A methionine at the very start of the target chain marked one end of the binding site, where it met the nanobody's framework as well as its loops. The target was an NTF2-related export protein from seed plants (Spermatophyta). Nothing here was measured in an experiment: structures and binding effects alike were computed predictions.

Target sequence: MDKDCEKLGVEEQLEMVAKTFVEHYYRLFDTARLALPSLYHQTSILSFEGQKVHGVEEIGRKLAQLPFDQCRHFVSTVDCQPSPFAGGILVFVSGNLQLPGEEHLLKFSQMFQLVPTQQGSFFVQNDIFRLNYG

Starting nanobody (VHH) sequence: ELQLVESGGGLVQAGGSLTVSCAASGRSISNLPLAWSRQAPGKERELVAGIYTDNYAQYADTVKGRFTISRDNAKNTLYLQMNSLKPEDTAMYYCAALEGFGLFRRGAFQYWGQGTQVTVSG

Predicted structure:
């Protein structure tokens, strides 16, 4: 556990948080999706294929209802940028989604804005998910 | 309000084993990342092990292979199994939790227990 964040530059620290978050998010999504609401805040917005839902309760219901049981995310790229206010992190993910019974992988993109708490943890403030058809 | 109470500490011979527990009350731990930290006399508190809500665990290099962190959500309890104990493992062991997401590091935890003393002789 000896993570030496203090010796990293600001950009490297942001990349470590973003990559660790993405690993955690998709492990949780693929193995325990009902636990995902704990990553969100009452002010959070999820856009899923254009449908917007607000707050932990609505986001939890949306995620639970997705036909993504036993899915697996394969992450291809993770990009991140600092937000200029409040110490936020913009995270952009591209990859492939495998669903049971589907012969072909579905391409996806997802954007997260992580915002820090006063105690130094993060919540997902904004979340935009798209399947990429073209 | 989440409260964390550690127990199971004591005196143990070098090379021995001990399990410490952290009982949570007030709310469920099932959606909280959890960790064990320790503080030896005259030293800074250091993270020992952490476990995310999907049971993915991380360990400090000094305890890898000897310690195991686990949780039992049904009993609302966090555990640390310590094997092959050494005198340098002597410390007050603290349970901690965080809300949301964070790297396991000193400034990330919102909740702390009062600790349980582990003393390794020899």
């Amino acid at each position: 556990m000896d993570k030496d964040c203090e010796k990293l530059g600001v950009e490297e620290q942001l990349e470590m948080v973003a990559k660790t978050f993405v690993e955690h998010y998709y492990r949780l999504f693929d193995t325990a999706r009902l636990a995902l609401p704990s990553l969100y805040h009452q002010t959070s917005i999820l856009s899923f294929e254009g449908q917007k839902v607000h707050g932990v309760e609505e986001i939890g219901r949306k995620l639970a209802q997705l036909p993504f049981d036993q899915c697996r995310h394969f992450v291809s790229t993770v990009d991140c940028q600092p937000s200029p206010f409040a110490g936020g992190i913009l995270v952009f993910v591209s990859g492939n989604l495998q669903l049971p019974g589907e012969e072909h992988l579905l391409k996806f993109s997802q954007m997260f804005q992580l915002v820090p708490t006063q105690q130094g943890s993060f919540f997902v403030q904004n979340d935009i998910f798209r399947l990429n058809y073209g | 309000e989440l409260q964390l109470v550690e127990s199971g500490g004591g005196l143990v011979q070098a090379g021995g084993s001990l399990t410490v527990s952290c009982a949570a009350s007030g709310r469920s731990i099932s959606n909280l990342p959890l960790a064990w930290s320790r503080q030896a006399p005259g030293k800074e508190r250091e993270l020992v092990a952490g476990i995310y809500t999907d049971n993915y665990a991380q360990y400090a290099d000094t305890v890898k292979g000897r310690f195991t962190i686990s949780r039992d959500n049904a009993k609302n309890t966090l555990y640390l199994q310590m094997n092959s104990l050494k005198p340098e493992d002597t410390a007050m062991y603290y349970c901690a939790a965080l809300e949301g997401f964070g790297l396991f590091r000193r400034g990330a935890f919102q909740y702390w227990g009062q600790g349980t003393q582990v003393t390794v002789s020899g």

Numbering ran sequentially along each chain and followed no antibody scheme. In the starting model, the binder's framework Leu47 and CDR3 Phe104 lay against that methionine, Met1, and CDR2 Tyr59 made a backbone hydrogen bond with it. Elsewhere in CDR2, Tyr52 rested on target His24, while Asp54 and Tyr56 met target Arg27. In CDR3, Leu103 covered a patch around target Val17, and Phe101 sat against target Thr20, Phe21 and His24, pairing its backbone with that of target Phe122. Each candidate carried one replacement in the binder and was compared with the parent, the best design up to that point.

## Candidate 1: position 106

Arg106 to Leu, in CDR3, was predicted to bind better than the starting design. The arginine had only grazed target Glu6, and the leucine made no lasting contact with the target, so the contacts did not explain the gain. This candidate became the parent.

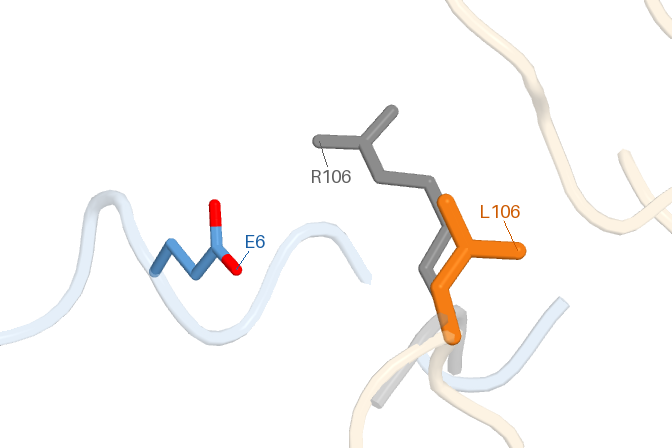
Arg106 to Leu beside target Glu6, with the old side chain in gray, the new one in orange and the target in blue. These views use one predicted model apiece and draw its polar contacts as dashes; the text goes by what most predictions agree on, which may be fewer bonds.

## Candidate 2: position 102

Gly102 to Leu, in CDR3, ranked far worse than the parent. The glycine had lain just within reach of target Ser121, and with leucine the binder could not be placed reliably. Between the packed side chains of binder Phe101 and Leu103, the loop may have needed glycine's small size or backbone freedom.

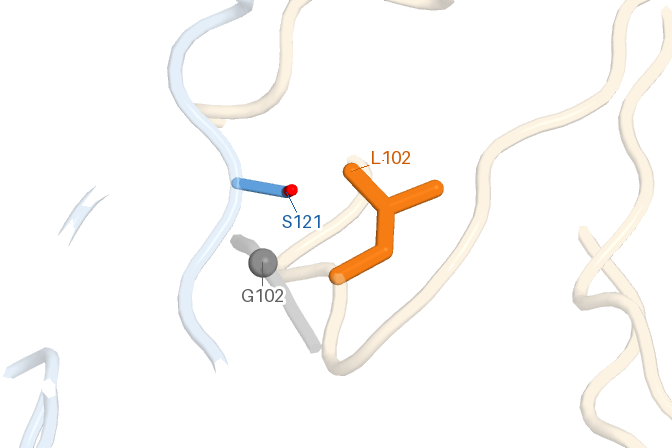
Gly102 to Leu, shown with target Ser121.

## Candidate 3: position 105

Arg105 to Lys, in CDR3, was predicted to be tolerated, ranking about level with the parent. Both side chains brushed target Cys5 and Glu6. Lysine kept a long, positively charged arm near the glutamate, which probably made it a fair substitute. The parent retained Arg105.

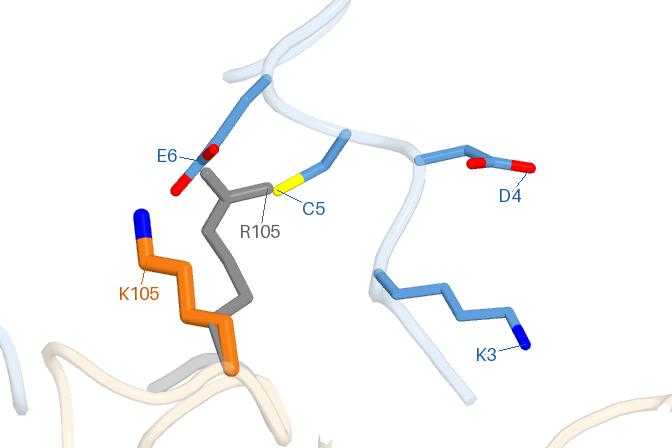
Arg105 to Lys near target Lys3, Asp4, Cys5 and Glu6.

## Candidate 4: position 103

Changing CDR3 Leu103 to Ile left the ranking essentially unchanged. Leucine had lain against target Asp2, Cys5, Met16, Val17 and Thr20, whereas isoleucine reached only Val17 and Thr20. A hydrogen bond from the binder's Phe104 backbone to target Asp2 also disappeared. Hydrophobic cover over Val17 and Thr20 may therefore have been the important part of this contact. Leu103 stayed.

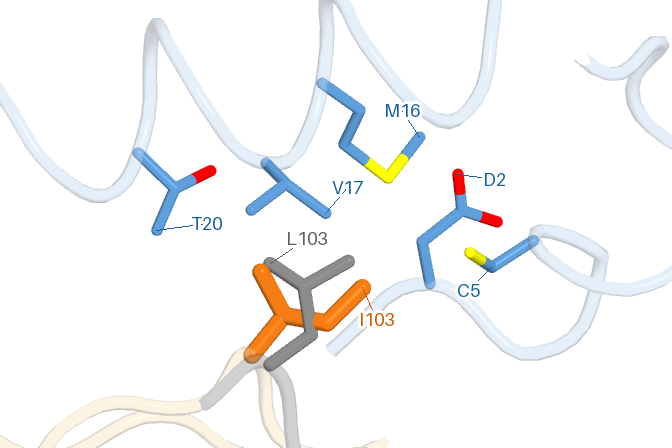
Leu103 to Ile among target Asp2, Cys5, Met16, Val17 and Thr20.

## Candidate 5: position 105

Arg105 to His scored far below the parent. The light contact with target Cys5 and Glu6 was lost, although binder Leu98 now packed against target Ser121. Histidine is shorter than arginine or lysine and mostly uncharged, which suggested that reach, positive charge or both mattered beside this acidic stretch of the target.

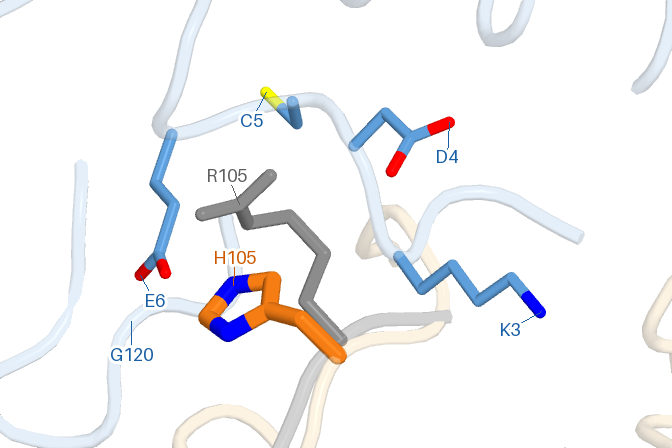
Arg105 to His, with target Lys3 through Glu6 and Gly120.

## Candidate 6: position 58

Gln58 to Ala, in CDR2, was predicted to be severely damaging. Glutamine had made only glancing contact with target Met1 and Asp2, yet the alanine variant had no dependable binding arrangement. A longer polar side chain may have been needed here, though such faint contacts hardly accounted for the size of the loss.

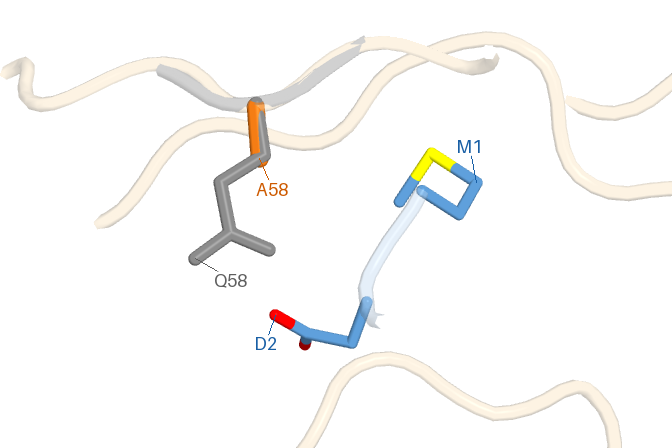
Gln58 to Ala near target Met1 and Asp2, with the variant laid onto the parent's pose.

## Candidate 7: position 56

With CDR2 Tyr56 changed to Leu, the nanobody was predicted to bind far more weakly. The tyrosine had rested against target Arg27, and no convincing complex emerged with leucine. An aromatic ring offers a flat, electron-rich face to an arginine, and leucine's lack of one was a plausible cause.

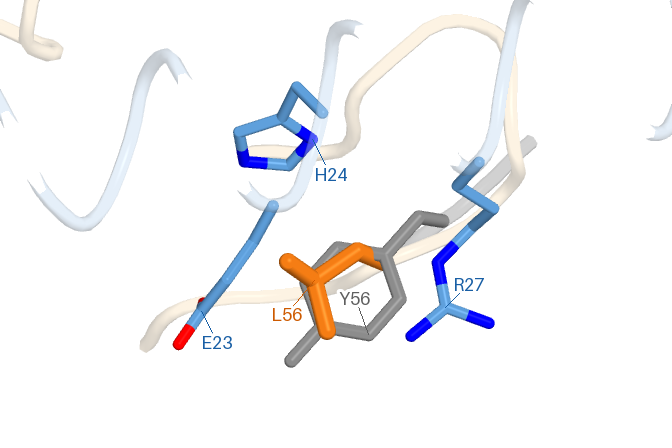
Tyr56 to Leu beside target Glu23, His24 and Arg27.

## Candidate 8: position 102

Gly102 to Glu ranked far worse than the parent. Where glycine had skimmed target Ser121, glutamate left the binder's placement uncertain. A charged and a hydrophobic side chain had now fared alike, pointing to limited room or loop geometry more than to polarity.

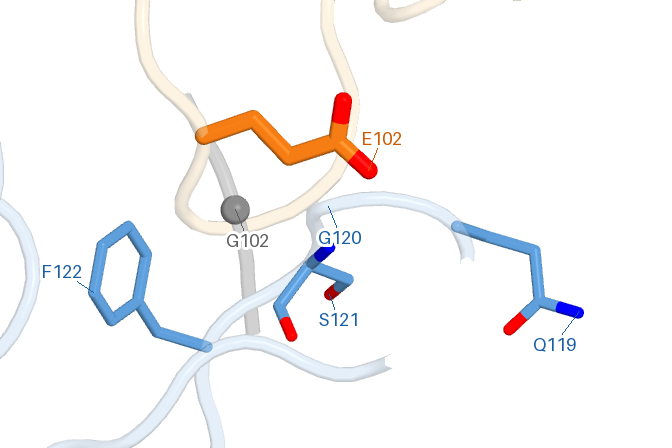
Gly102 to Glu alongside target Gln119, Gly120, Ser121 and Phe122.

## Candidate 9: position 107

Gly107 to Ser, in CDR3, scored above the parent. Serine stayed at the fringe of target Gln119 and Gly120, just as glycine had, so no new contact accounted for the result. It may have steadied the loop by restricting the backbone. The new parent carried both Leu106 and Ser107.

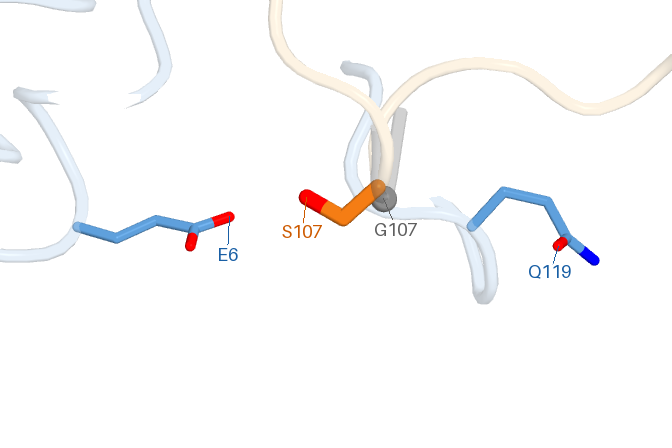
Gly107 to Ser, shown with target Glu6 and Gln119.

## Candidate 10: position 104

Phe104 to His, in CDR3, was predicted to bind much worse. Phenylalanine had packed against target Met1 while its backbone hydrogen-bonded to target Asp2. Histidine lay against target Cys5 and Thr20 instead.

The change spread: binder Leu103 left target Asp2 and Met16 for Met1, binder Asn31 lost target Ser38, and binder Asp61 came near the like charge of target Asp2. A new hydrogen bond from binder Ser107 to target Glu6 did not compensate. The smaller, more polar ring seemed unable to hold the start of the target chain in place.

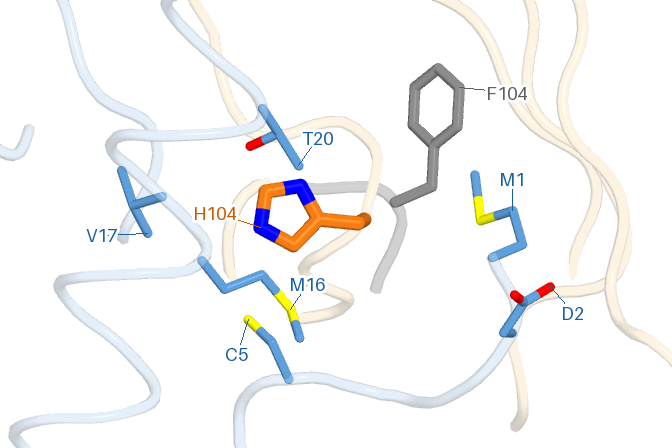
Phe104 to His among target Met1, Asp2, Cys5, Met16, Val17 and Thr20.

## Candidate 11: position 54

Replacement of CDR2 Asp54 by Phe scored far below the parent. Aspartate had contacted target Arg27 and Leu28 and formed a salt bridge with the arginine. The phenylalanine variant could not be positioned with confidence, probably because it removed that charge pairing, with added bulk a possible further cost.

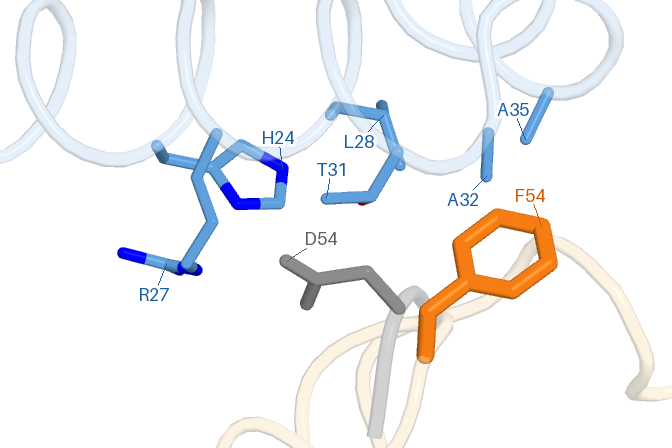
Asp54 to Phe near target His24, Arg27, Leu28 and Thr31, with the variant laid onto the parent's pose.

## Candidate 12: position 98

Leu98 to Thr, near the base of CDR3, was predicted to be strongly damaging. The leucine had scarcely reached target Ser121, but with threonine the model gave no trustworthy complex. Target contacts explained little here, and leucine may instead have supported the loop from within the nanobody.

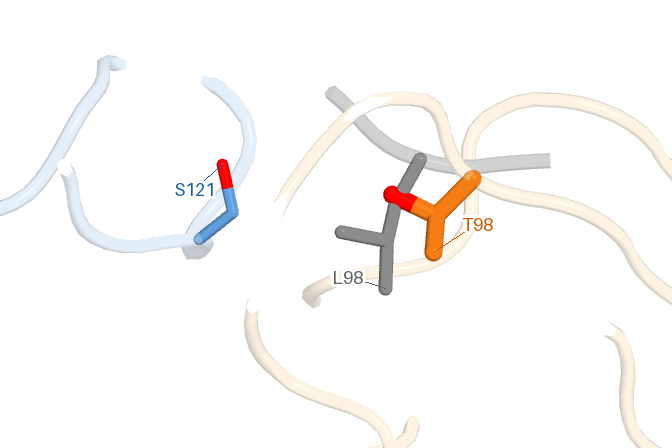
Leu98 to Thr beside target Ser121.

## Candidate 13: position 58

Gln58 to Lys was predicted to bind more tightly than the parent. Glutamine, which in this parent packed against target Met1, gave way to a lysine that formed a salt bridge with target Asp2. Taken with the alanine result, this suggested that the position needed length and benefited further from a positive charge facing the aspartate. Lys58 was carried forward with Leu106 and Ser107.

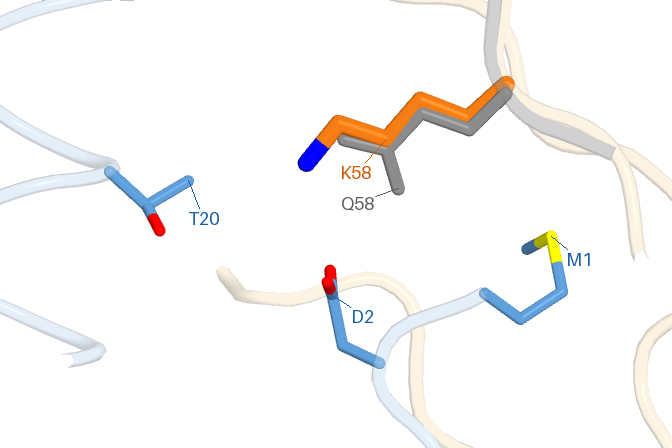
Gln58 to Lys, with target Met1, Asp2 and Thr20.

## Candidate 14: position 100

Gly100 to Ser, in CDR3, ranked worse than the parent. Glycine had lightly touched target Ser38, Leu39, Phe122 and Phe123. Serine hydrogen-bonded through its backbone to target Ser121 and through its side chain to the backbone of Phe122. Those bonds may not have repaid the cost of crowding the loop or stripping water from a hydroxyl.

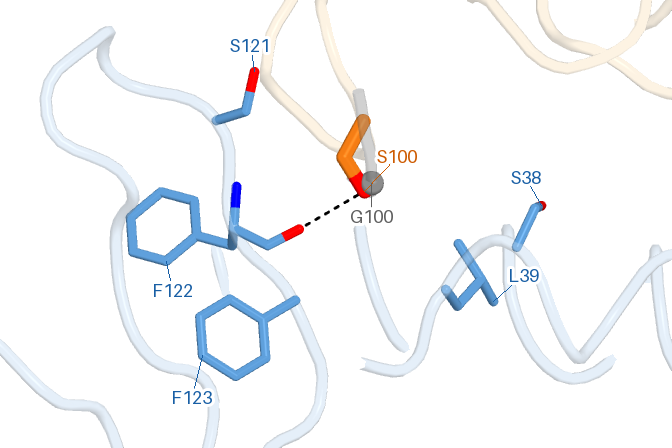
Gly100 to Ser among target Ser38, Leu39, Ser121, Phe122 and Phe123.

## Candidate 15: position 104

For Phe104 to Leu, predicted binding was far weaker. The parent's packing against target Met1 and backbone bonding to target Asp2 gave way to a complex too uncertain to interpret. Since neither leucine nor histidine could stand in, the position appeared to need a ring that was both large and hydrophobic.

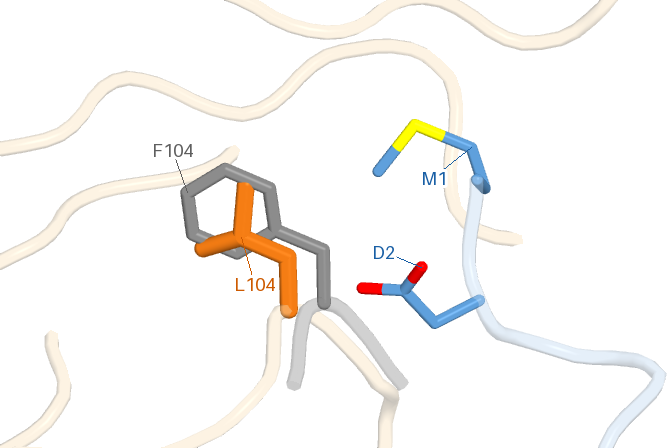
Phe104 to Leu beside target Met1 and Asp2, with the variant laid onto the parent's pose.

## Candidate 16: position 52

Tyr52 to Thr, in CDR2, scored far below the parent. The tyrosine had leaned on target His24, and the variant found no well-defined placement. Threonine kept a hydroxyl but probably lacked the reach and broad surface needed to cover the histidine.

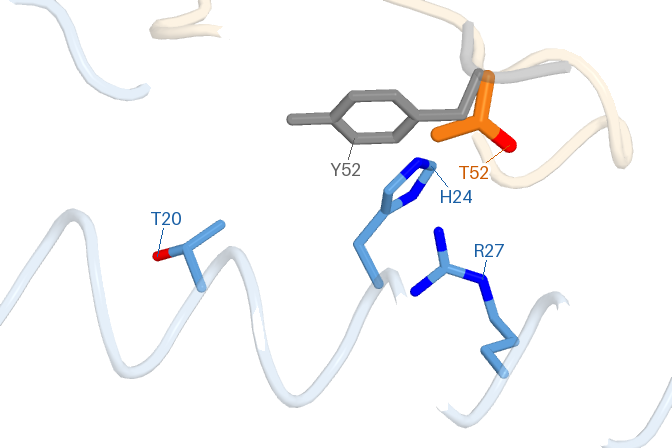
Tyr52 to Thr near target Thr20, His24 and Arg27, with the variant laid onto the parent's pose.

## Candidate 17: position 54

Asp54 to Gln was predicted to bind far worse. The binder adopted a different pose, in which glutamine merely skirted target Lys19, Thr20 and Glu23 instead of meeting Arg27 and Leu28. Both neutral replacements, one polar and one aromatic, had fared badly, implying that the salt bridge to Arg27 helped to locate CDR2.

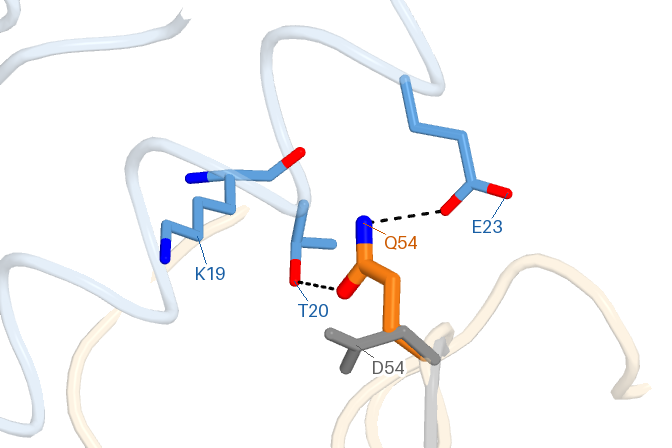
Asp54 to Gln near target Lys19, Thr20 and Glu23, with the parent binder laid onto the new pose.

## Candidate 18: position 103

Leu103 to Arg ranked far worse than the parent. Leucine had covered target Asp2, Met16, Val17 and Thr20, while arginine lay elsewhere, against target Pro100 and hydrogen-bonded to its backbone. Packing was also lost between binder Asp54 and target Arg27, and between binder Arg105 and target Cys5. The largely nonpolar patch that had accepted isoleucine apparently could not house a long, charged side chain.

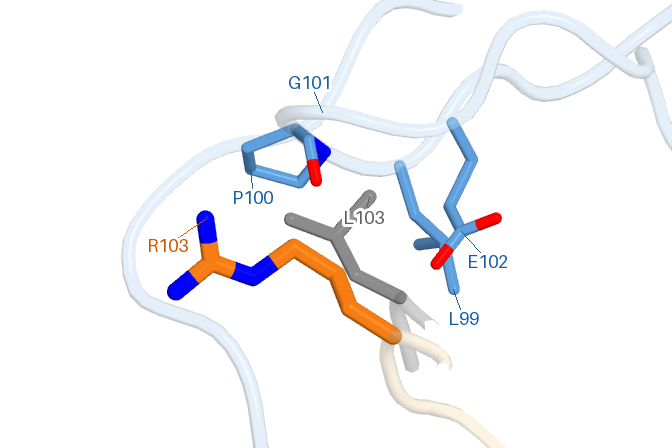
Leu103 to Arg near target Leu99, Pro100, Gly101 and Glu102, with the parent binder laid onto the new pose.

## The resulting design

The best design overall was candidate 13, which combined Gln58 to Lys, Arg106 to Leu and Gly107 to Ser. It ranked far better than the start, and its interface was predicted with confidence.

Final sequence: ELQLVESGGGLVQAGGSLTVSCAASGRSISNLPLAWSRQAPGKERELVAGIYTDNYAKYADTVKGRFTISRDNAKNTLYLQMNSLKPEDTAMYYCAALEGFGLFRLSAFQYWGQGTQVTVSG

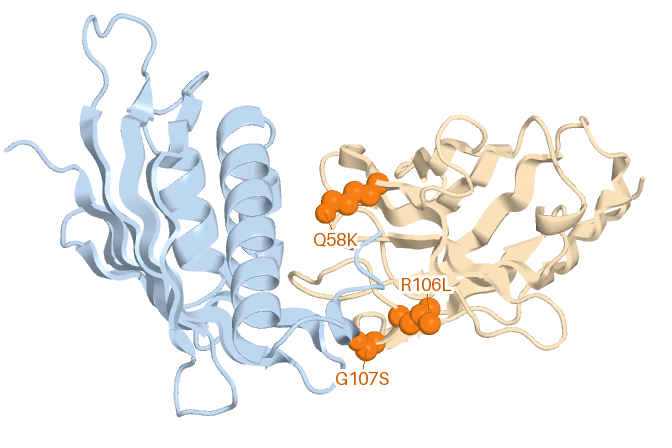
The whole final complex, with the target in pale blue, the binder in pale orange and the side chains that differ from the start as orange spheres.

## What the target wanted

Along the target helix bearing His24 and Arg27, the predictions favored aromatic side chains at binder positions 52 and 56 and a negative charge at 54. At target Met1 and Asp2, they favored binder Phe104 for packing and Lys58 for a salt bridge. Target Val17 and Thr20 were suited by leucine or isoleucine at binder position 103, while position 105 took a long, positive arginine or lysine. Binder Phe101 contacted both helix and strand in the model, but it was never replaced, so its importance remained untested. Binder Leu106 and Ser107 were each predicted to be advantageous despite little or no target contact.

The predictions argued against adding side chains at binder Gly100 and especially Gly102, shrinking the aromatics at 52, 56 or 104, neutralizing Asp54, or putting arginine at 103. They also disfavored alanine at 58, threonine at 98 and histidine at 105, so a binder residue with only faint target contact was not necessarily free to change.